Scientist: What does the starting design look like on its target, the NifU N-terminal domain of a eukaryotic NIF system FeS cluster assembly protein?

The target sequence is MKLQIKVDENGKIIDAKFKTFGCGSAIASSSLASEWIKGKTTEYASKVRNDEIAKELCLPPVKLHCSMLAQDAIQAALKDYKKKQKKLNG

The starting antibody Fv is VH: QVQLQQPGTELVNPGASLKMSCKTSGYTFAYHAVHWVKQTPGQGLEWIGAIIHLNGNTSYSQKFKGKATLTTDTSSSTAYMQLSSLTSEDSAVYYCARALISAFDYWGQGTSVTVSS VL: QIVLTQSPSSLAVSVGEKVTLSCKSSQSLVSPDSENNLLAWYQQKSGRSPKLLLHWADIRDSGVPDRFTGSGSGTDFTLTISSVKAEDLAVYYCQQSYSRRYTFGGGTKLEIK

The two are predicted to dock like this:
Amino acid sequence: MKLQIKVDENGKIIDAKFKTFGCGSAIASSSLASEWIKGKTTEYASKVRNDEIAKELCLPPVKLHCSMLAQDAIQAALKDYKKKQKKLNG
Amino acid sequence: QVQLQQPGTELVNPGASLKMSCKTSGYTFAYHAVHWVKQTPGQGLEWIGAIIHLNGNTSYSQKFKGKATLTTDTSSSTAYMQLSSLTSEDSAVYYCARALISAFDYWGQGTSVTVSS
Amino acid sequence: QIVLTQSPSSLAVSVGEKVTLSCKSSQSLVSPDSENNLLAWYQQKSGRSPKLLLHWADIRDSGVPDRFTGSGSGTDFTLTISSVKAEDLAVYYCQQSYSRRYTFGGGTKLEIK
């Protein structure tokens, strides 16, 4: 699962797209997460965590790893964004 | 734009059942839970439960187990709540709402239910 | 069940005054996973549905004026309106999402003198 984000000059996430290979719960977690972070700052997106995603999807305990994949995808996309910002400022 | 549409008013007899609708638009219905909230005059807000179509999972407040039943219809992007065995204590405004990270960012206009005593 | 106690139950203030509203929880609302405070604030004007103001205790929803600020952690939370406007006449509710069985506070009615 991979999440790609576009961030404007004000630090707002203007687009979020994911590619996923998985069960319906993983797809739903990624779709929900991308809708939640659109129009938000990268700081906001960094605070989205698995427990809230799982609650929103009413996930049973055995499915909690599916929402963790969405959290991990958000964190990876933000890490890549921070690397690109350092390169541009350097 | 995200919208949740509810019927405005329902007048019902004691002992009957009532199924009310929450028609949604402007987002991917199957992937987001619909929540239901009761508000009585002079009292605060009470969470009833939630349903998400994707997996059919529900969550209910203990108080409303056996009273409320939540269902969905994906073809019309509509959530439903059925209240059974109505009494005057069920007279209230009932909201449906969409969650944003466990907070409710979009609400329907509410259905005012009156159970004649 | 997590009980939220709001105070005061009502108050009246003049336009331009600072207002502080309290919400106290019967247990901590800090997520063990995220360390976020799982509390939201809503404004409800007469005859209308609630409107989300803040979530995670202090994050304003889109379009909410910056005169609305949230603070607090754990069990004690505060909504502050730095300079009240006439349009802020409403009942204000807090709501916890720590438990899957969400609860609301009893509300604080704000009136304009």

Colleague: The structures and outcomes here are all computed, with nothing measured in a lab. Numbering is sequential along each chain; binder residues carry VH or VL, and the rest are the target's. The site is mostly helical. VH covers Ala28 to Trp36 and reaches Leu57 and Cys58, while VL lies along Tyr44 to Lys55.

Scientist: Take the mutant VH Asn55Val + Ser102Asp. In CDR-H2, VH Asn55 hydrogen-bonds to the Leu57 backbone, while VH Ser102 in CDR-H3 grazes Glu52, Lys55 and Glu56.

Colleague: It is predicted to bind worse. No reliable pose emerges, so contacts can't explain it, though valine lacks a hydrogen-bonding side chain and aspartate might repel the glutamates.

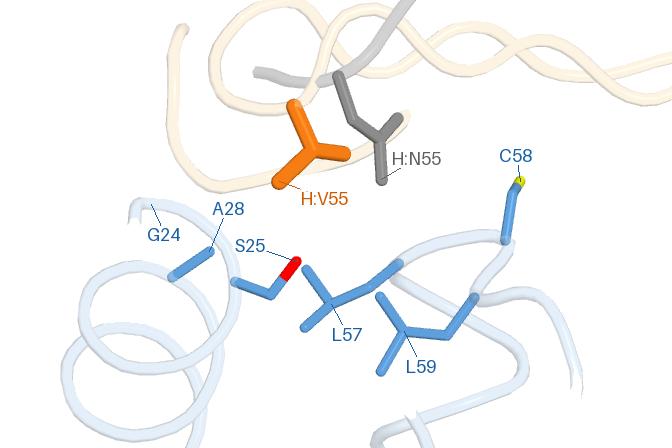
VH Asn55Val near Leu57 and Cys58, with the old side chain gray, the new one orange and target residues blue. Throughout, dashed lines are the polar contacts of just the one model drawn; only those that persist from model to model count as bonds in the text.

Scientist: What about VH Leu54Phe + Ile101Thr? The leucine rests on Ala28, and the isoleucine on Trp36, Tyr44 and Glu52.

Colleague: This pair is predicted to bind better and becomes the running best. VH Phe54 spreads across Gly24, Ser25 and Ala28, VH Thr101 keeps only Trp36, and VH His35 gains a hydrogen bond to Glu56. A broad ring may suit those small residues, but neither swap is isolated.

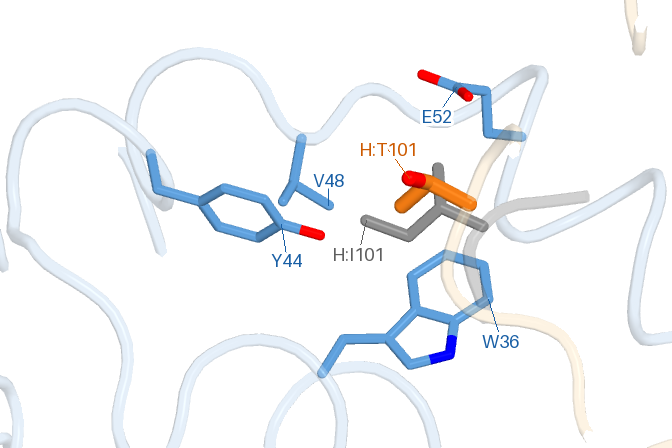
VH Ile101Thr beside Trp36, Tyr44 and Glu52.

Scientist: And VL Leu38Tyr, in CDR-L1, where the leucine leans on Glu52?

Colleague: Predicted binding is better again, so we keep it. The tyrosine still meets Glu52 and adds a hydrogen bond to Asp51, while VH Thr28 and VH His32 pick up bonds to Glu35. A hydroxyl plausibly suits this acidic patch, though the distant gains may contribute.

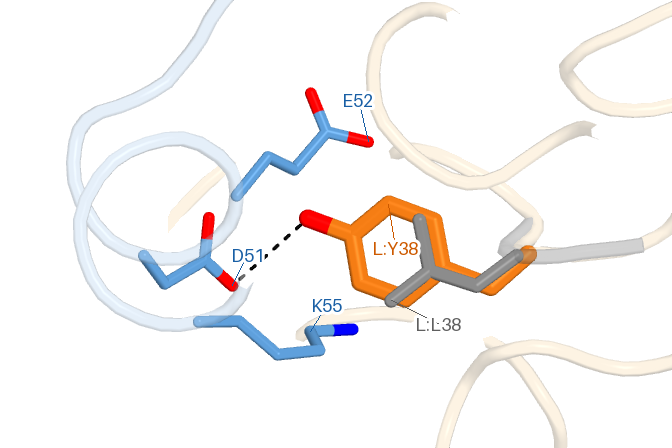
VL Leu38Tyr with Asp51, Glu52 and Lys55.

Scientist: VH Ala99, in CDR-H3, hydrogen-bonds to Trp36 through its backbone. What does VH Ala99Gly do?

Colleague: The mutant is predicted to bind far worse. Glycine loses that bond and only brushes Glu56, and VH His32 gives up Leu32 and its bond to Glu35. Without the methyl group, the loop may be too flexible to hold its backbone in place.

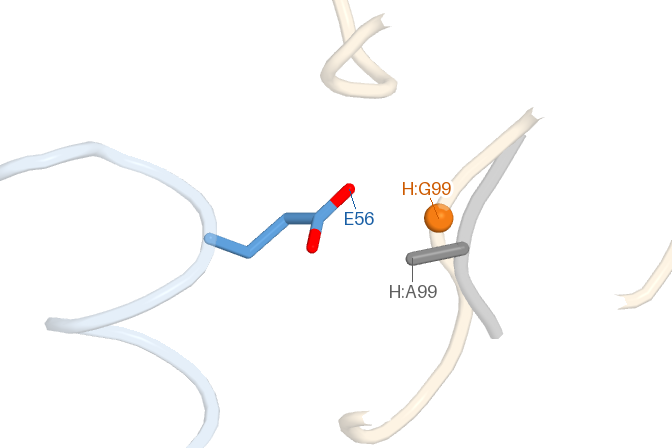
VH Ala99Gly near Glu56.

Scientist: Consider VH Ile52Phe + VL Ile59Val. The first isoleucine sits against Leu57; the second, in CDR-L2, against Tyr44 and Lys47.

Colleague: Far worse binding is predicted. VH Phe52 reaches Ala28 as well as Leu57, but VH Phe54 loses Ser25, and VL Val59 slips off Tyr44. The adjacent rings may crowd each other, or valine may be too short.

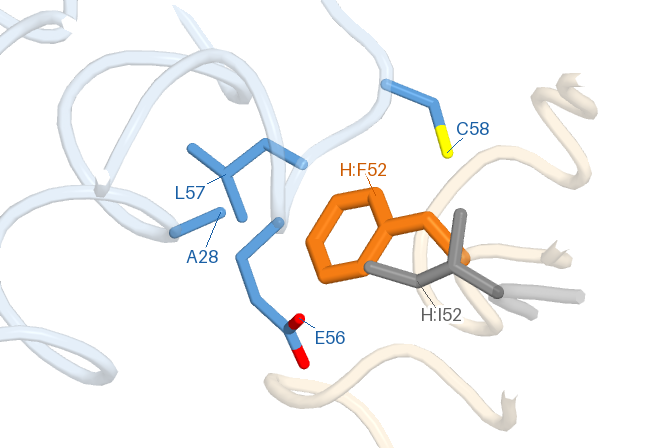
VH Ile52Phe among Ala28, Glu56, Leu57 and Cys58.

Scientist: How about VH Thr101Pro + VL Ile59Tyr? The threonine touches Trp36 and hydrogen-bonds to Tyr44, and the isoleucine again starts on Tyr44 and Lys47.

Colleague: Together they are predicted to bind better, and both carry forward. VH Pro101 contacts Trp36 and Glu52, while VL Tyr59 stays on Tyr44 and hydrogen-bonds to Thr41. VH Ser102 now bonds to Glu52 through its backbone. Proline may stiffen the loop while tyrosine extends the reach.

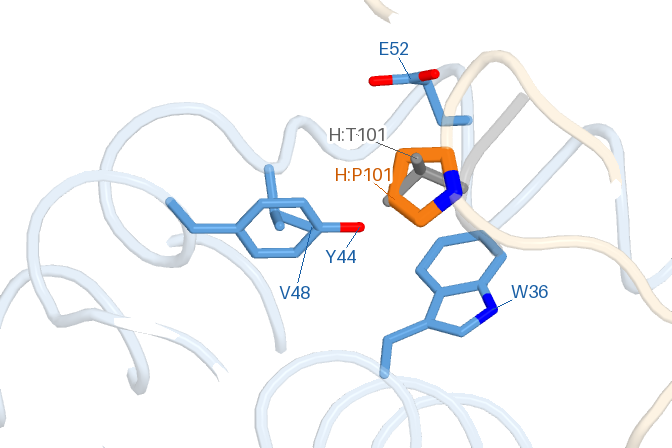
VH Thr101Pro with Trp36, Tyr44 and Glu52.

Scientist: With that proline present, what of VH Ala99Gly? The alanine still has its backbone bond to Trp36.

Colleague: It is predicted to bind worse than the running best. That bond goes, as does the one from the VH Ser102 backbone to Glu52. Proline apparently doesn't make up for a looser loop.

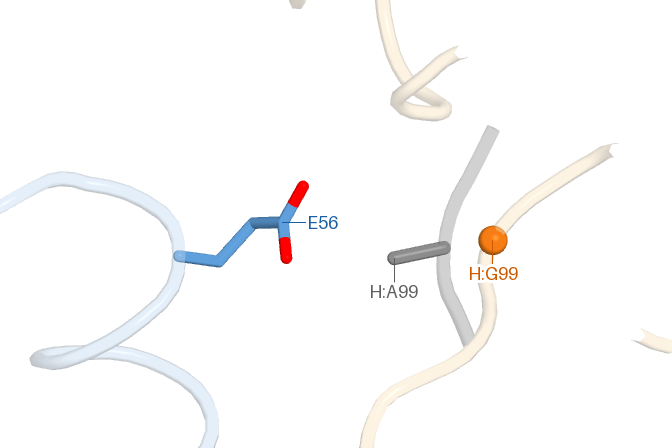
VH Ala99Gly shown with Glu56.

Scientist: Suppose it's VH Ala99Gly + Asp105Glu. The alanine bonds to Trp36, and the aspartate, also in CDR-H3, has no lasting target contact.

Colleague: Predicted binding is about the same, so the running best stands. This time glycine keeps the Trp36 bond, which suggests that backbone position matters more than the methyl itself. VH Glu105 makes no steady contact either, so any compensation is presumably indirect.

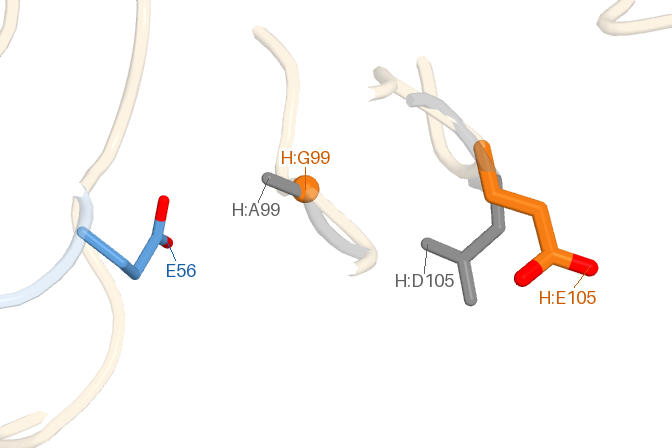
VH Ala99Gly + Asp105Glu, with Glu56 drawn.

Scientist: What happens with VH Ala99Leu + Leu100Phe + Ser102Ala? The alanine and serine make backbone bonds to Trp36 and Glu52 respectively, and the leucine lies against Trp36 and Lys40.

Colleague: That mutant is predicted to bind far worse. Both backbone bonds disappear. VH Leu99 meets Glu56, VH Phe100 meets Glu35 and Trp36, and VH Ala102 loses steady contact. The added bulk may displace CDR-H3, though no single swap can be blamed.

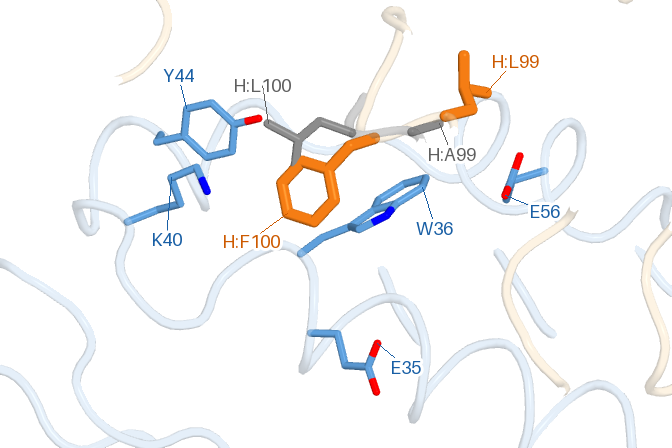
VH Ala99Leu + Leu100Phe near Glu35, Trp36, Lys40 and Glu56.

Scientist: Take VH Tyr31Ile + VL Trp56Gln + VL Tyr98Trp. In CDR-H1, VH Tyr31 covers Ala28 and Ser31. VL Trp56 lies on Tyr44, Lys47 and Val48 and hydrogen-bonds to Glu52, while VL Tyr98 in CDR-L3 skims Lys55.

Colleague: The prediction is far worse binding. VH Ile31 adds Leu32 and VL Trp98 still only skims Lys55, but VL Gln56 loses Val48 and the Glu52 bond. Removing the indole, which offers both a broad face and a donor, is a likely cause.

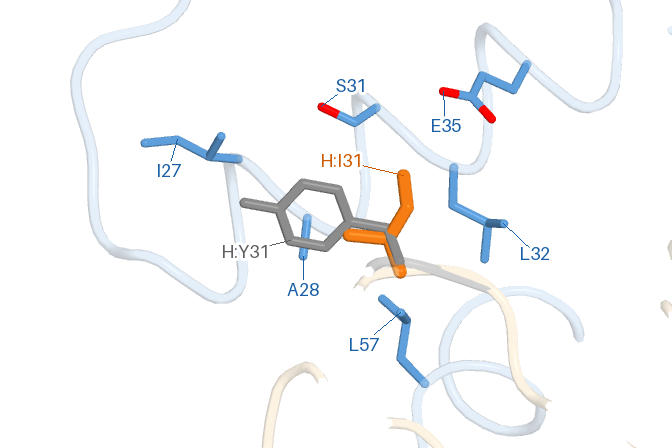
VH Tyr31Ile against Ala28, Ser31 and Leu32.

Scientist: And VH Ala99Gly + Ser102Thr, at the residues whose backbones bond to Trp36 and Glu52?

Colleague: They are predicted to bind worse. The glycine has no steady contact, and the threonine touches Glu52 without the bond. Since glycine alone does similarly, this says little about threonine.

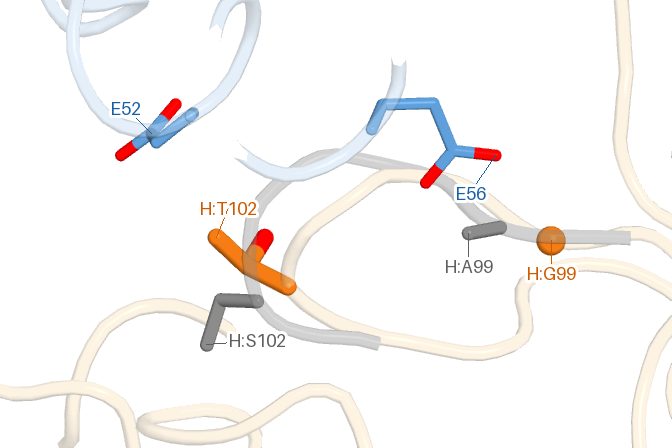
VH Ala99Gly + Ser102Thr near Glu52 and Glu56.

Scientist: What about VL Asn36Leu + Tyr102Phe? The CDR-L1 asparagine hydrogen-bonds to the Lys47 backbone, and the CDR-L3 tyrosine hardly reaches Lys55.

Colleague: Little change in binding is predicted, and neither is kept. The leucine rests on Lys47 and the phenylalanine on Lys55. Nonpolar contact with the lysines may offset the lost bond.

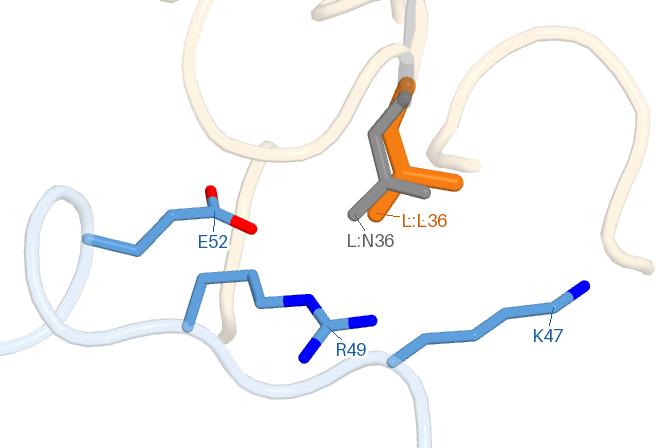
VL Asn36Leu beside Lys47, Arg49 and Glu52.

Scientist: Consider VL Ser34Asp + Tyr38Val + Tyr98Asp. The serine touches Arg49, VL Tyr38 bonds to Asp51 and contacts Glu52, and VL Tyr98 grazes Lys55.

Colleague: It is predicted to bind about as well, leaving the running best unchanged. Valine loses Asp51, but VL Asp34 stays on Arg49 and VL Asp98 makes a backbone bond to Lys55. Acids near those basic residues may compensate, so the tyrosine's bond looks dispensable in this combination.

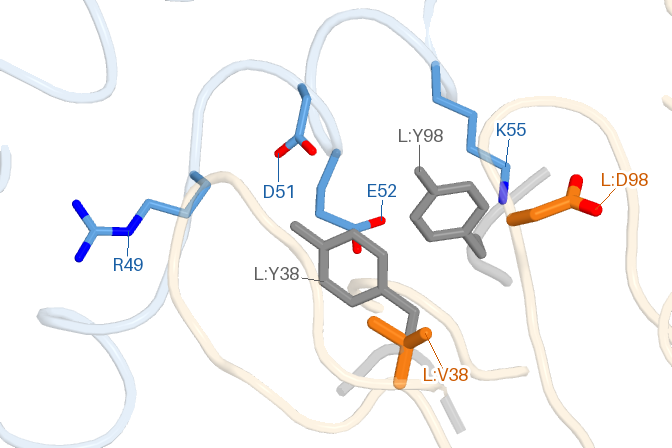
VL Tyr38Val + Tyr98Asp with Arg49, Asp51, Glu52 and Lys55.

Scientist: How does VH Asn55Asp + VH Ser102Arg + VL His55Thr fare? The asparagine bonds to the Leu57 backbone, the serine's backbone to Glu52, and the framework histidine rests on Tyr44.

Colleague: This one is predicted to bind far worse. All three interactions go. VH Arg102 forms a salt bridge with Asp51, but also sits close to the like-charged Lys55. Such a mixed patch may accommodate a long, charged side chain poorly, though the other losses could matter as much.

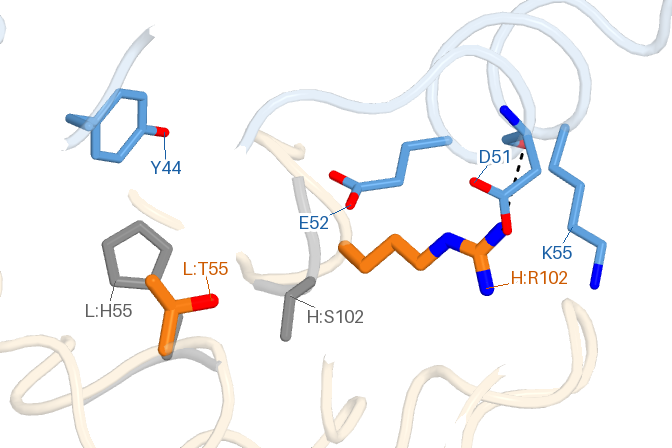
VH Ser102Arg + VL His55Thr near Tyr44, Asp51, Glu52 and Lys55.

Scientist: And VH Ser59Asn + VL Ser34Gly + VL Tyr102Arg? The CDR-H2 serine brushes Cys58, the VL serine touches Arg49, and the tyrosine skims Lys55.

Colleague: Better binding is predicted, making this the running best. The new residues make little contact themselves, with only the arginine grazing Glu56. However, VL Asp33 gains a salt bridge with Arg49, VL Pro32 meets Asp51, and the VL Tyr98 backbone bonds to Lys55. Glycine may let CDR-L1 settle differently, but its effect isn't isolated.

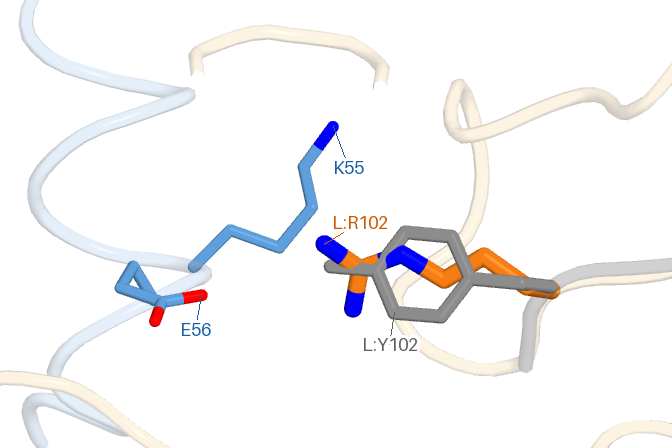
VL Tyr102Arg near Lys55 and Glu56.

Scientist: What of VL Tyr38Trp + Ser97Tyr? The tyrosine bonds to Asp51 and contacts Glu52, and the CDR-L3 serine's backbone bonds to Lys55.

Colleague: The pair is predicted to bind worse. Tryptophan spans Asp51, Glu52 and Lys55, bonding to Glu52 instead, and VL Tyr97 keeps the backbone bond. Across the interface, VH Thr28 and VH His32 lose their bonds to Glu35, although VH Arg98 gains a salt bridge there. The bulkier pair may tilt the Fv.

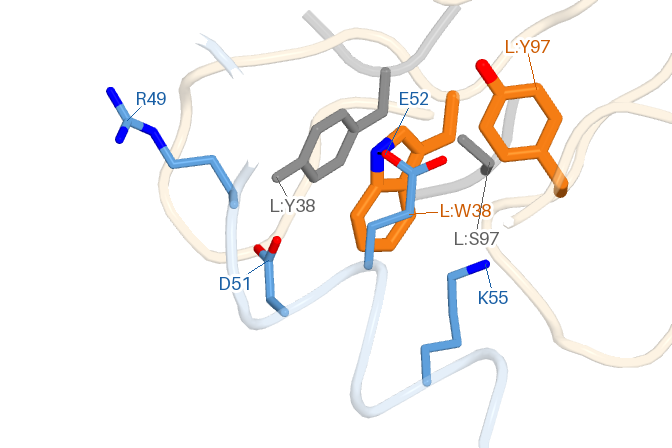
VL Tyr38Trp + Ser97Tyr with Asp51, Glu52 and Lys55.

Scientist: So which design is best overall?

Colleague: The one carrying VH Leu54Phe + Ser59Asn + Ile101Pro and VL Ser34Gly + Leu38Tyr + Ile59Tyr + Tyr102Arg. It is predicted to bind far better than the start, with a confidently modelled interface.

Its sequence is VH: QVQLQQPGTELVNPGASLKMSCKTSGYTFAYHAVHWVKQTPGQGLEWIGAIIHFNGNTNYSQKFKGKATLTTDTSSSTAYMQLSSLTSEDSAVYYCARALPSAFDYWGQGTSVTVSS VL: QIVLTQSPSSLAVSVGEKVTLSCKSSQSLVSPDGENNYLAWYQQKSGRSPKLLLHWADYRDSGVPDRFTGSGSGTDFTLTISSVKAEDLAVYYCQQSYSRRRTFGGGTKLEIK

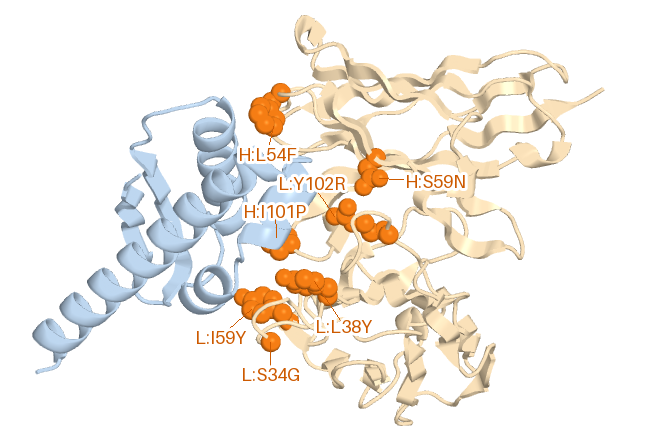
The whole final complex, with the target pale blue, the binder pale orange and side chains that differ from the start as orange spheres.

Scientist: What does this target want from a binder?

Colleague: The predictions favor a compact, well-held CDR-H3 against Trp36 and Glu52, with VH Ala99, Leu100, Pro101 and Ser102. They favor aromatics on either side: VH Phe54 over Ser25, Ala28 and Leu57, VL Trp56 and VL Tyr59 on Tyr44, and VL Tyr38 at Asp51 and Glu52.

Polar partners complete the modelled interface: VH Thr28 and VH His32 for Glu35, VH His35 for Glu56, asparagines at VH 55 and 57 for the backbone of Leu57 and Cys58, and acidic VL Asp33 for Arg49.

They argue against glycine alone at VH 99. More tentatively, since those swaps come in groups, avoid extra bulk at VH 52, 99 and 100, charge at VH 102, and replacing VH Asn55 or VL Trp56. New contacts tend not to help predicted binding when they cost the hydrogen bonds to Glu35 and Trp36.